# Side-chain chemistry at a nanobody interface with a lipocalin-like protein

A surface that mixes acidic, basic and nonpolar side chains poses a difficult problem: a binder must cover the nonpolar groups without stranding charges away from water, and a charge that complements one residue may repel its neighbour. The site considered here, formed by strands and loops of a lipocalin-like domain-containing protein from Pseudomonadota, is such a surface.

Target sequence: MTMDTLEGIWRLVESQAWDEHDRPLPAPYGAHPIGTLVLTQGRMLAALCNGDNDRADGSPRAYSSYGGVYRFREPTLEVIVDLASDRSRIGSTQVREVVLMDERRILLRPPRRQYGSAIQRRELLWERAWTPGTP

Starting nanobody (VHH): EVQLVESGGGLVQAGGSLRLSCAASGFTIRNSLLDWYRQAPGKQRVVVASIFSSDIRKYSNSVKGRFTISRDNAKNTVYLQMNSLKPEDTAVYYCAADRIRGRRRLSDRYWGQGTQVTVSS

Computed backbone of the complex, before any changes:
């Protein structure tokens, strides 16, 4: 995949996580995740949240956003972050591995990272919602 | 058939070194997330090193600075160089790899059979 083929708008389809023992964890953004990834003119913006109905314990929805200048050299997507819901990411370079799944879907793999009480491996499946130059 | 075969384990004195190899067949490792896990007696299997297809490497705190994961895409093989070995590194070491299959599945995970590493004090 070239740099030009990532440009566009992508919708979050699935998320999955595992702990450091390779045991499955609850999906980071639930069974019905909501997310938008925008890549245009050298900038990236992503926002993701849990889209499930009813939260039984009243806890806040899982939510994450970040953005900045991006560079893509297949398979590596780097984002120099200047905006994020997690303050610790601002000023950092966030890295995602991009894997082609099929004609309109990509898998994003962040490096393992601490999330709450566990170091997690995560995979996020994105589907193209819009391609530059189309109606 | 997908296979991962570990080798290079054995008995070594504390402070010594070993290099583990994991040869893959039935798929190419070029686009895979590759991990080394270990399982000490009576403990759960735990990841100690990872290498992404982008060559970003991650290590557990217990091995950082002592272990190095690497890969050779031409030989379809991933390696774990283990230096400054300690008795607590004694474990069965497993290679694991992700391979993409099917449109709905995020990834499949494949495991080797493991290789024993024993570090004597």
């Amino acid at each position: 995949m070239t740099m030009d083929t990532l440009e566009g708008i992508w919708r979050l389809v699935e998320s999955q996580a595992w702990d450091e023992h390779d045991r499955p964890l609850p999906a980071p953004y639930g069974a019905h995740p909501i997310g938008t990834l925008v890549l245009t003119q050298g900038r990236m913006l992503a926002a993701l949240c849990n889209g499930d109905n009813d939260r039984a314990d009243g806890s806040p929805r899982a939510y994450s956003s970040y953005g900045g200048v991006y560079r893509f050299r297949e398979p590596t997507l780097e984002v120099i972050v200047d905006l994020a819901s997690d303050r610790s990411r601002i000023g950092s370079t966030q890295v995602r591995e991009v894997v082609l799944m099929d004609e309109r879907r990509i898998l994003l793999r962040p490096p393992r990272r601490q999330y709450g009480s566990a170091i997690q491996r995560r995979e996020l499946l994105w589907e193209r919602a819009w391609t530059p130059g189309t109606p | 058939e997908v296979q991962l075969v570990e080798s290079g384990g054995g008995l070594v004195q504390a402070g010594g070194s070993l290099r583990l190899s994991c040869a893959a067949s039935g798929f190419t490792i070029r686009n895979s997330l590759l991990d080394w896990y270990r399982q000490a007696p009576g403990k759960q299997r735990v990841v100690v090193a990872s290498i992404f297809s982008s060559d970003i490497r991650k290590y557990s705190n217990s091995v950082k600075g002592r272990f190095t994961i690497s890969r050779d895409n031409a030989k379809n093989t991933v390696y774990l160089q283990m230096n400054s070995l300690k008795p607590e590194d004694t474990a069965v070491y497993y290679c694991a790899a992700d391979r993409i299959r099917g449109r709905r599945r995020l990834s499949d995970r494949y495991w080797g059979q493991g290789t024993q590493v024993t570090v004597s004090s």

All structures and binding changes described here are computational predictions, not experimental observations. Numbering is sequential along each chain and follows no antibody scheme. Each mutant is made from, and compared with, the best design so far, called the reference.

## D35W/G102L/L106M

Consider D35W/G102L/L106M. Relative to the starting reference, predicted affinity is greatly lowered. Binder Asp35 originally forms a salt bridge with target Arg112, while Gly102 grazes target Met101 and Leu106 rests on target Gln16. Lost charge pairing or added bulk could be responsible, but the mutant cannot be placed reliably.

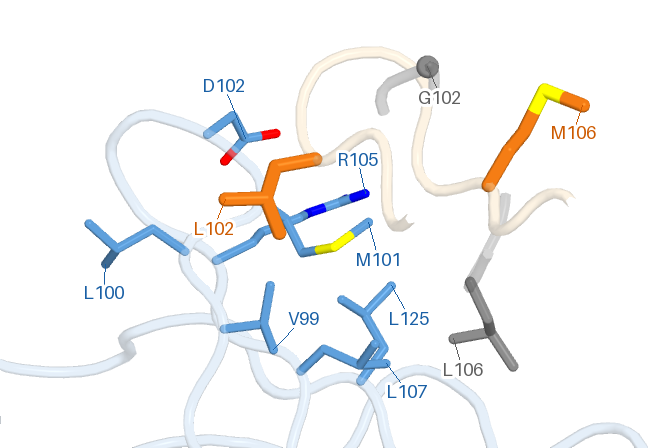
L106M and G102L overlaid on the reference pose near target Met101, Leu107 and Leu125, with old side chains gray, new ones orange and target residues blue. Dashes in these pictures mark polar contacts in a single prediction; the description keeps to bonds found in a majority of the models.

## I56F/I100F/R105L

Against the reference, I56F/I100F/R105L is predicted to be weaker. Binder residue 56 moves from target Val95 to Pro111, Phe100 stays on target Val99, and Leu105 settles against target Met101. Elsewhere, binder Asp98 loses its salt bridge to target Arg121, and binder Arg103 and Ser107 lose hydrogen bonds. The new packing apparently fails to repay these polar losses.

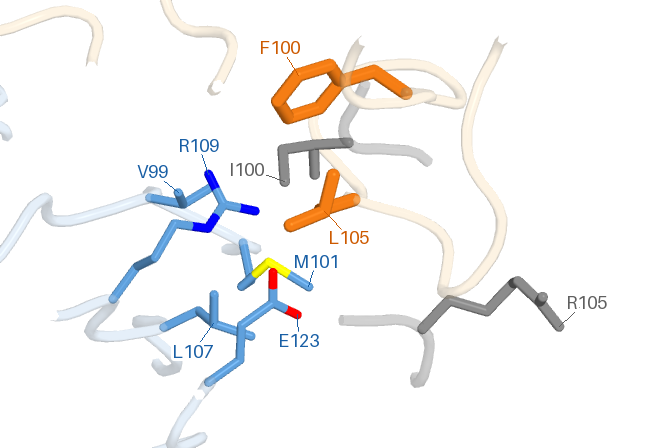
R105L and I100F near target Val99 and Met101, with the reference overlaid on the new pose.

## S50E/F52R/L106N

Predicted affinity for the S50E/F52R/L106N mutant goes down sharply. In the reference, binder Ser50 hydrogen-bonds to target Arg112, and Phe52 lies against target Glu97, Pro110 and Pro111. Replacing Phe52 and Leu106 with polar residues plausibly sacrifices packing, although no dependable pose emerges to confirm this.

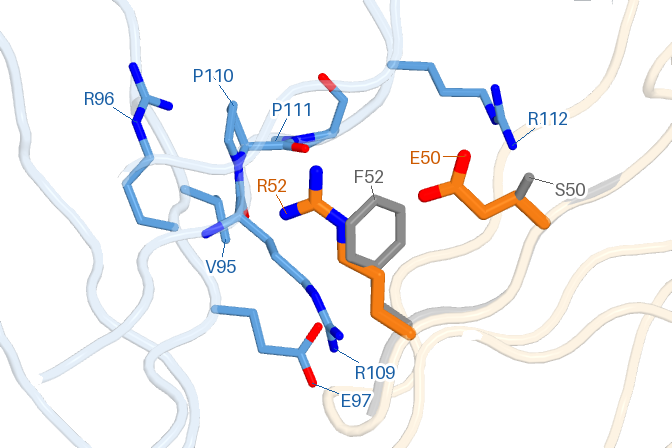
F52R and S50E overlaid on the reference pose near target Glu97, Pro111 and Arg112.

## L33D/D35Y/D98R

In mutant L33D/D35Y/D98R, modelled binding is greatly diminished. The mutations remove binder Leu33, which leans on target Arg121, and two acids: Asp35, paired with target Arg112, and Asp98, paired with target Arg109 and Arg121. The new contacts are uncertain, and no single mutation can be blamed.

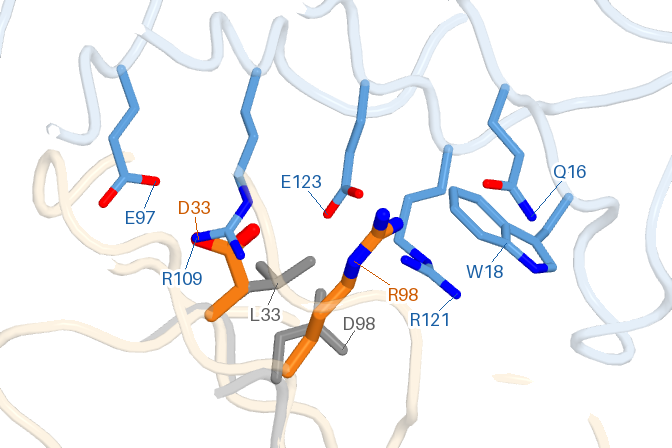
D98R and L33D overlaid on the reference pose near target Arg109, Arg121 and Glu123.

## S50W/D98N/R109D

Grafting S50W/D98N/R109D onto the reference is predicted to loosen its grip severely. Tryptophan may crowd target Arg112, Asn98 gives up a charge, and reversing binder Arg109 puts an acid where a salt bridge to target Asp22 stood. Without a credible complex, these explanations remain inferences.

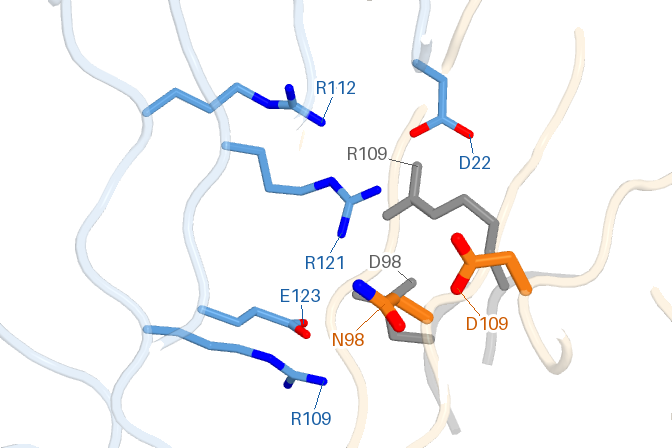
D98N and R109D overlaid on the reference pose near target Asp22, Arg109 and Arg121.

## F52Y/S54L/K58E

The F52Y/S54L/K58E mutant roughly keeps its predicted affinity. Binder Tyr52 retains packing against target Glu97 and Pro111, and both Tyr52 and Glu58 hydrogen-bond to the backbone of target Arg112. However, Leu54 loses the serine's contact with target Thr76, and binder Arg103 loses a hydrogen bond. Gains and losses may cancel, and the starting design remains the reference.

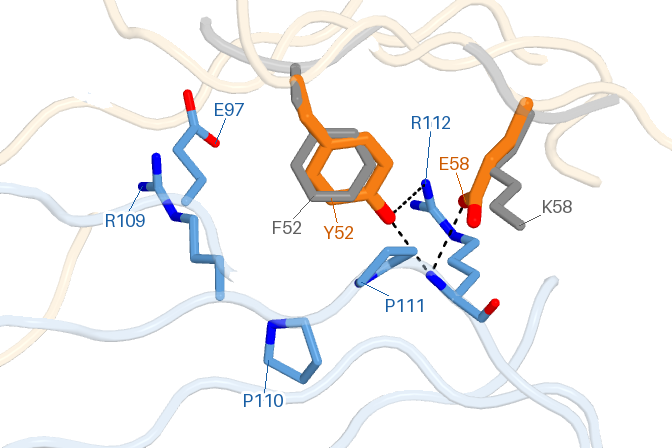
F52Y and K58E beside target Glu97, Pro111 and Arg112.

## S50Q/F52N/R103H

Consider S50Q/F52N/R103H, for which computed affinity falls far below the reference. Asparagine offers less surface than binder Phe52 to the target prolines, glutamine lengthens the side chain facing target Arg112, and histidine is unlikely to sustain the salt bridge from binder Arg103 to target Asp102. The resulting geometry is unresolved.

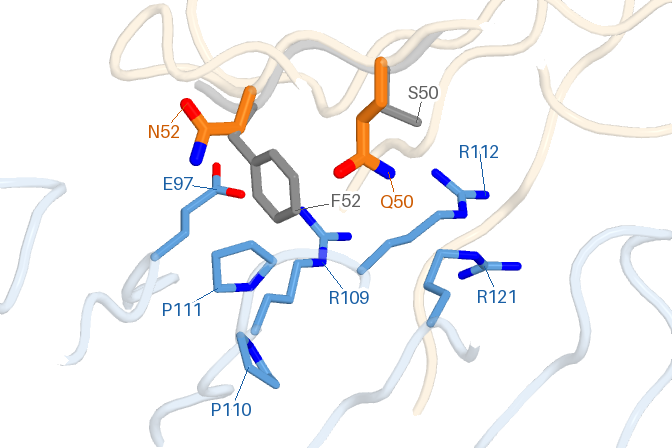
F52N and S50Q near target Glu97, Pro110, Pro111 and Arg112.

## D35Y/I56W/L106H

Compared with the reference, D35Y/I56W/L106H is expected to bind far more weakly. An aromatic ring again displaces the acidic partner of target Arg112, while the aliphatic groups touching target Val95 and Gln16 also become rings. Poor tolerance of bulk at binder position 35 would fit, though no trustworthy pose supports it.

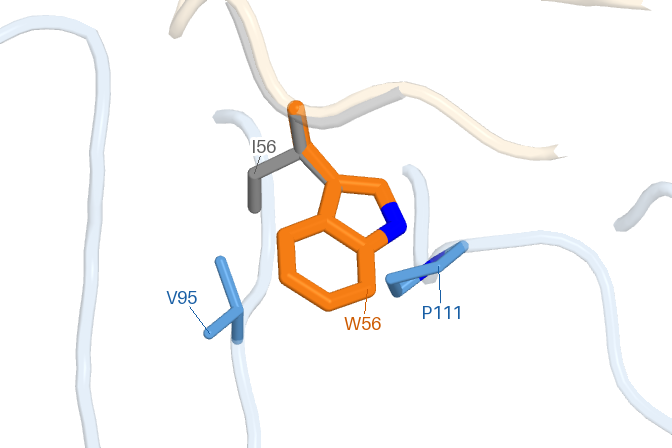
I56W overlaid on the reference pose near target Val95 and Pro111.

## F52Y/D98R/L106R

Predicted affinity for F52Y/D98R/L106R goes down. The nanobody docks differently: its Tyr52 now meets target Val13, Arg105 and Leu125, its Arg98 pairs with target Asp102, and its Arg106 finds no lasting partner. This rearrangement says little about how each side chain would suit the original pose.

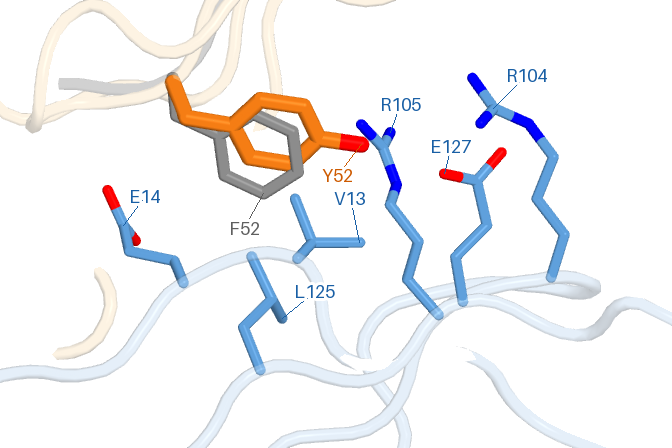
F52Y near target Val13, Arg105 and Leu125, with the reference overlaid on the new pose.

## L33Q/S107D/R109W

In mutant L33Q/S107D/R109W, computed binding is severely diminished. Binder Ser107 originally hydrogen-bonds to target Glu123, which an aspartate would probably repel. Trp109 cannot form the salt bridge with target Asp22, and Gln33 is a more polar neighbour for target Arg121. The model settles on no clear arrangement.

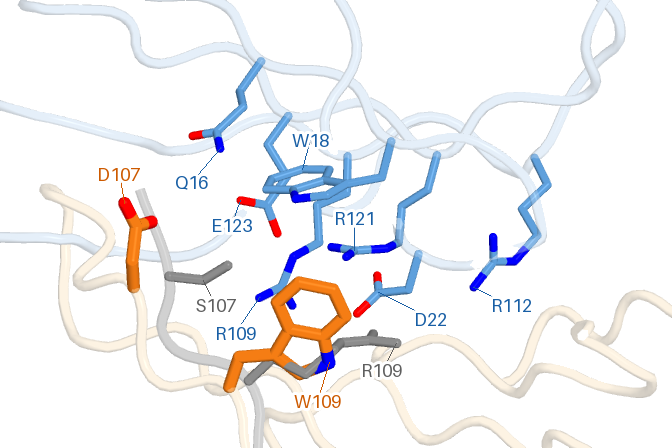
R109W and S107D overlaid on the reference pose near target Asp22, Arg121 and Glu123.

## N31D/F52N/I100L

Introducing N31D/F52N/I100L greatly loosens the predicted grip on the target. Judging only from the reference, since the mutant's placement is doubtful, binder Asp31 would approach the like charge of target Glu97, and Leu100 would reshape the contact with target Val99. The ring at binder position 52 is again lost.

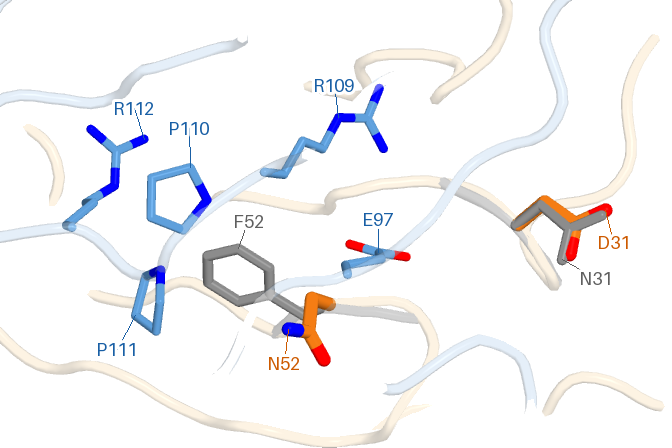
F52N and N31D overlaid on the reference pose near target Glu97, Arg109 and Pro111.

## S53R/S107P/R109Q

The S53R/S107P/R109Q mutant loses predicted affinity. The two binder serines hydrogen-bond to target Glu97 and Glu123, respectively, and the original Arg109 pairs with target Asp22. Disturbing these partners of the target's acids may explain the decline, but the new contacts cannot be assigned.

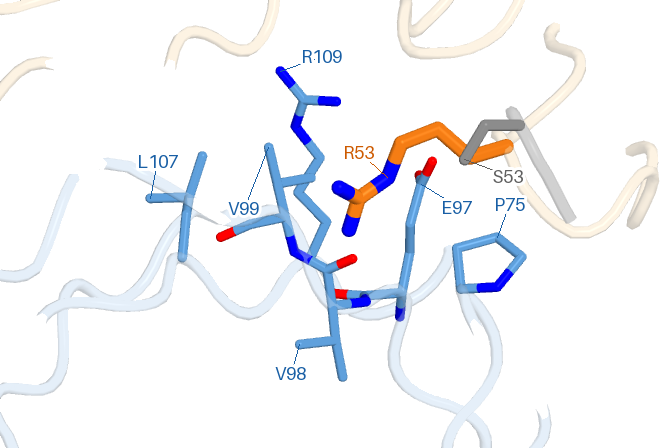
S53R overlaid on the reference pose near target Pro75, Glu97 and Val99.

## S54L/R104K/L106F

Consider S54L/R104K/L106F. Relative to the reference, still the starting design, predicted affinity is greatly raised. Where binder Leu106 in CDR3 rests only on target Gln16, Phe106 spreads across target Glu14, Ser15, Gln16, Leu107, Glu123 and Leu125. A flat ring plausibly suits these strands because it covers both the leucines and the carbon stems of polar side chains.

Binder Leu54 also reaches beyond target Thr76 to Glu78 and Val95, whereas Lys104 only brushes target Met101. The contacts point to Phe106, although its contribution is not isolated. All three mutations pass into the new reference.

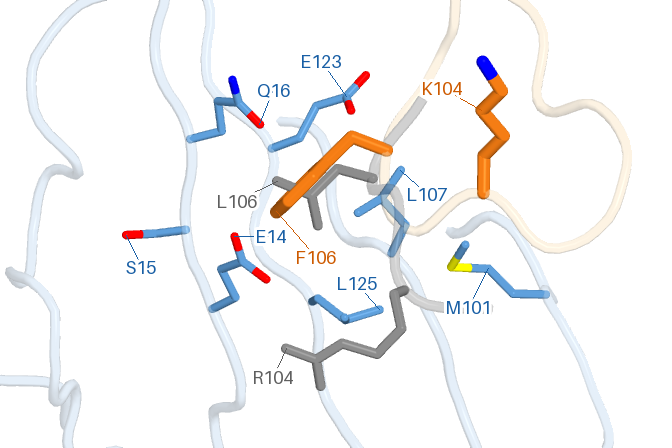
L106F and R104K with target Glu14, Gln16, Met101, Leu107, Glu123 and Leu125.

## K58E/D98R/F106L

Against this reference, K58E/D98R/F106L is predicted to be far weaker. It removes the broadly packed ring and reverses two binder charges, one near target Arg112 and one paired with target Arg109 and Arg121. No reliable structure separates these effects, and the reference stands.

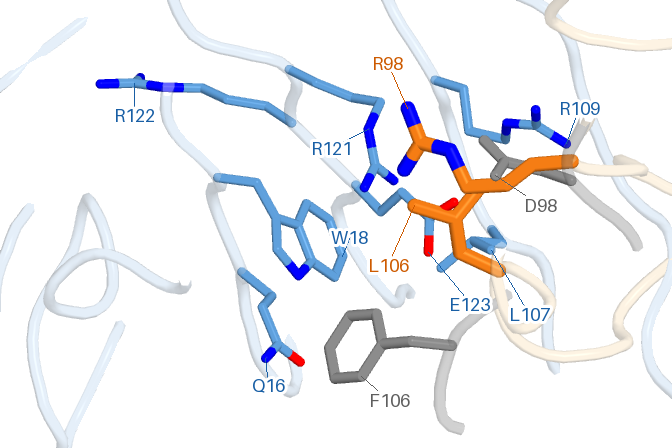
F106L and D98R overlaid on the reference pose near target Gln16, Trp18, Arg121 and Glu123.

## L54S/K58E/D98R

Predicted affinity for the L54S/K58E/D98R mutant goes up. Whereas binder Lys58 hardly reaches target Arg112, Glu58 hydrogen-bonds to that residue's backbone, lies against target Pro111 and forms a salt bridge with target Arg121. Binder residue 98 gives up its arginine partners and its unfavourable proximity to target Glu123, instead packing against target Trp18 and pairing with target Asp22. Binder Ser54 touches target Pro75, and binder Phe52 leaves target Pro110 and Pro111.

The reversals may be complementary, with Glu58 taking over the pairing that Asp98 had with target Arg121. The preceding mutant shares both, so its much poorer prediction traces to positions 54 and 106, most plausibly the missing ring. L54S/K58E/D98R becomes the reference.

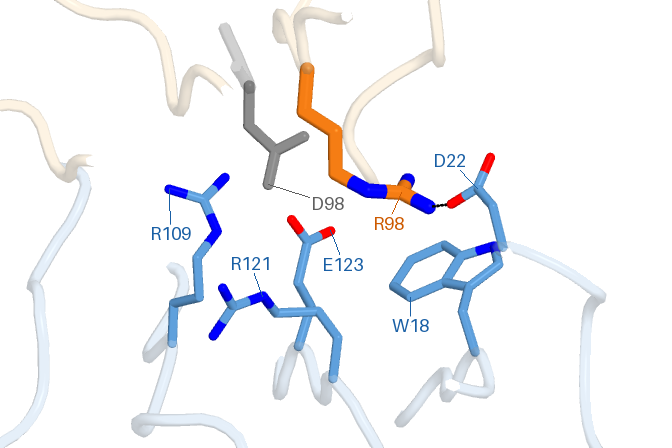
D98R among target Trp18, Asp22, Arg109, Arg121 and Glu123.

## F52E/E58S/K104R

In mutant F52E/E58S/K104R, modelled binding is greatly diminished. Binder Glu52 gains salt bridges to target Arg109 and Arg121, but puts a negative charge beside target Glu97, where the ring had packed. Ser58 loses the glutamate's interactions, and residue 104 stays peripheral. The new ion pairs seem unable to offset these costs.

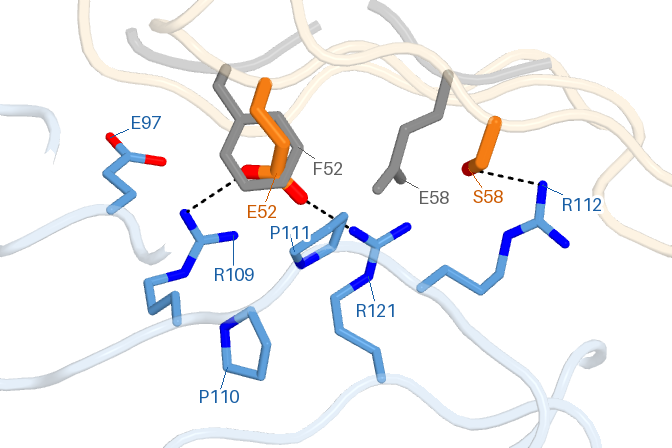
F52E and E58S near target Glu97, Arg109, Arg112 and Arg121.

## E58N/R98T/F106R

Grafting E58N/R98T/F106R onto the reference sharply loosens its computed grip. Binder Asn58 keeps the hydrogen bond to the backbone of target Arg112 but not the salt bridge to Arg121. Thr98 makes only glancing contacts, Arg106 makes no steady ones, and binder Ser107 releases target Glu123. Losses in both charge pairing and strand packing probably contribute.

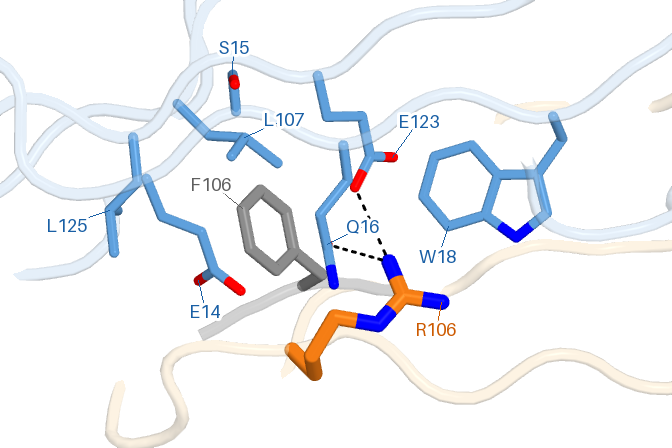
F106R near target Glu14, Gln16, Leu107, Glu123 and Leu125.

## L33S/E58I/F106K

The L33S/E58I/F106K mutant loses much of its predicted affinity. Serine shortens the binder side chain lying against target Arg109 and Arg121, isoleucine cannot pair with the latter, and lysine replaces the ring on the strands. Each could be costly, but no convincing bound arrangement is available to distinguish them.

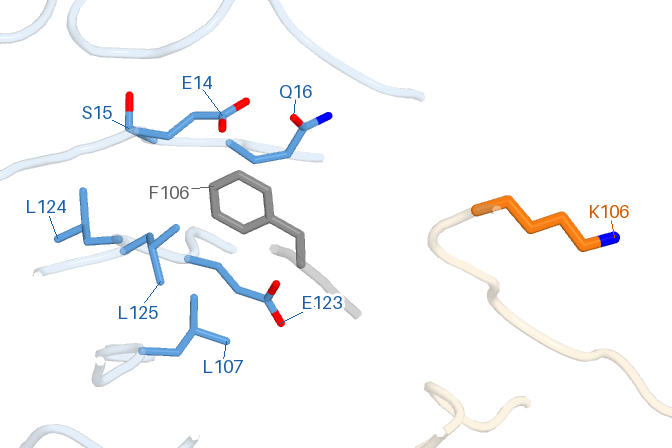
F106K overlaid on the reference pose near target Gln16, Leu107, Glu123 and Leu125.

## K58E/D98R/R104K/L106F and the preferences of the site

The best design overall is the L54S/K58E/D98R mutant, which is predicted to bind far better than the start and has a confidently modelled interface. Because position 54 returns to serine, its net mutations are K58E/D98R/R104K/L106F.

Final sequence: EVQLVESGGGLVQAGGSLRLSCAASGFTIRNSLLDWYRQAPGKQRVVVASIFSSDIREYSNSVKGRFTISRDNAKNTVYLQMNSLKPEDTAVYYCAARRIRGRKRFSDRYWGQGTQVTVSS

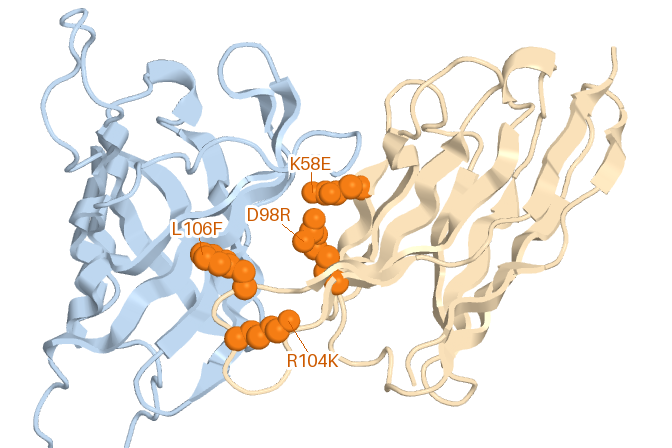
The final complex, with the target pale blue, the binder pale orange and the K58E/D98R/R104K/L106F side chains as orange spheres.

The predictions favour a binder with phenylalanine at position 106 across the target's strands, an aromatic ring at 52, and aliphatic packing from Leu33 and Ile100. With Phe106 present, they favour Glu58 opposite target Arg121, together with Arg98 against target Trp18 and Asp22. Binder Ser53 and Ser107 supply hydrogen bonds to target Glu97 and Glu123. Binder Arg109 and framework residues 37, 44 to 47 and 111 hold the target loop from Glu20 to Arg23.

The poorer predictions argue against charged or small polar replacements for either ring, bulky residues at binder positions 35 and 50, and acids beside target Asp22, Glu97 or Glu123. Because every mutant combines several mutations, these preferences are inferences. Taken together, they favour keeping the aromatic packing intact and matching each charge to all of its neighbours.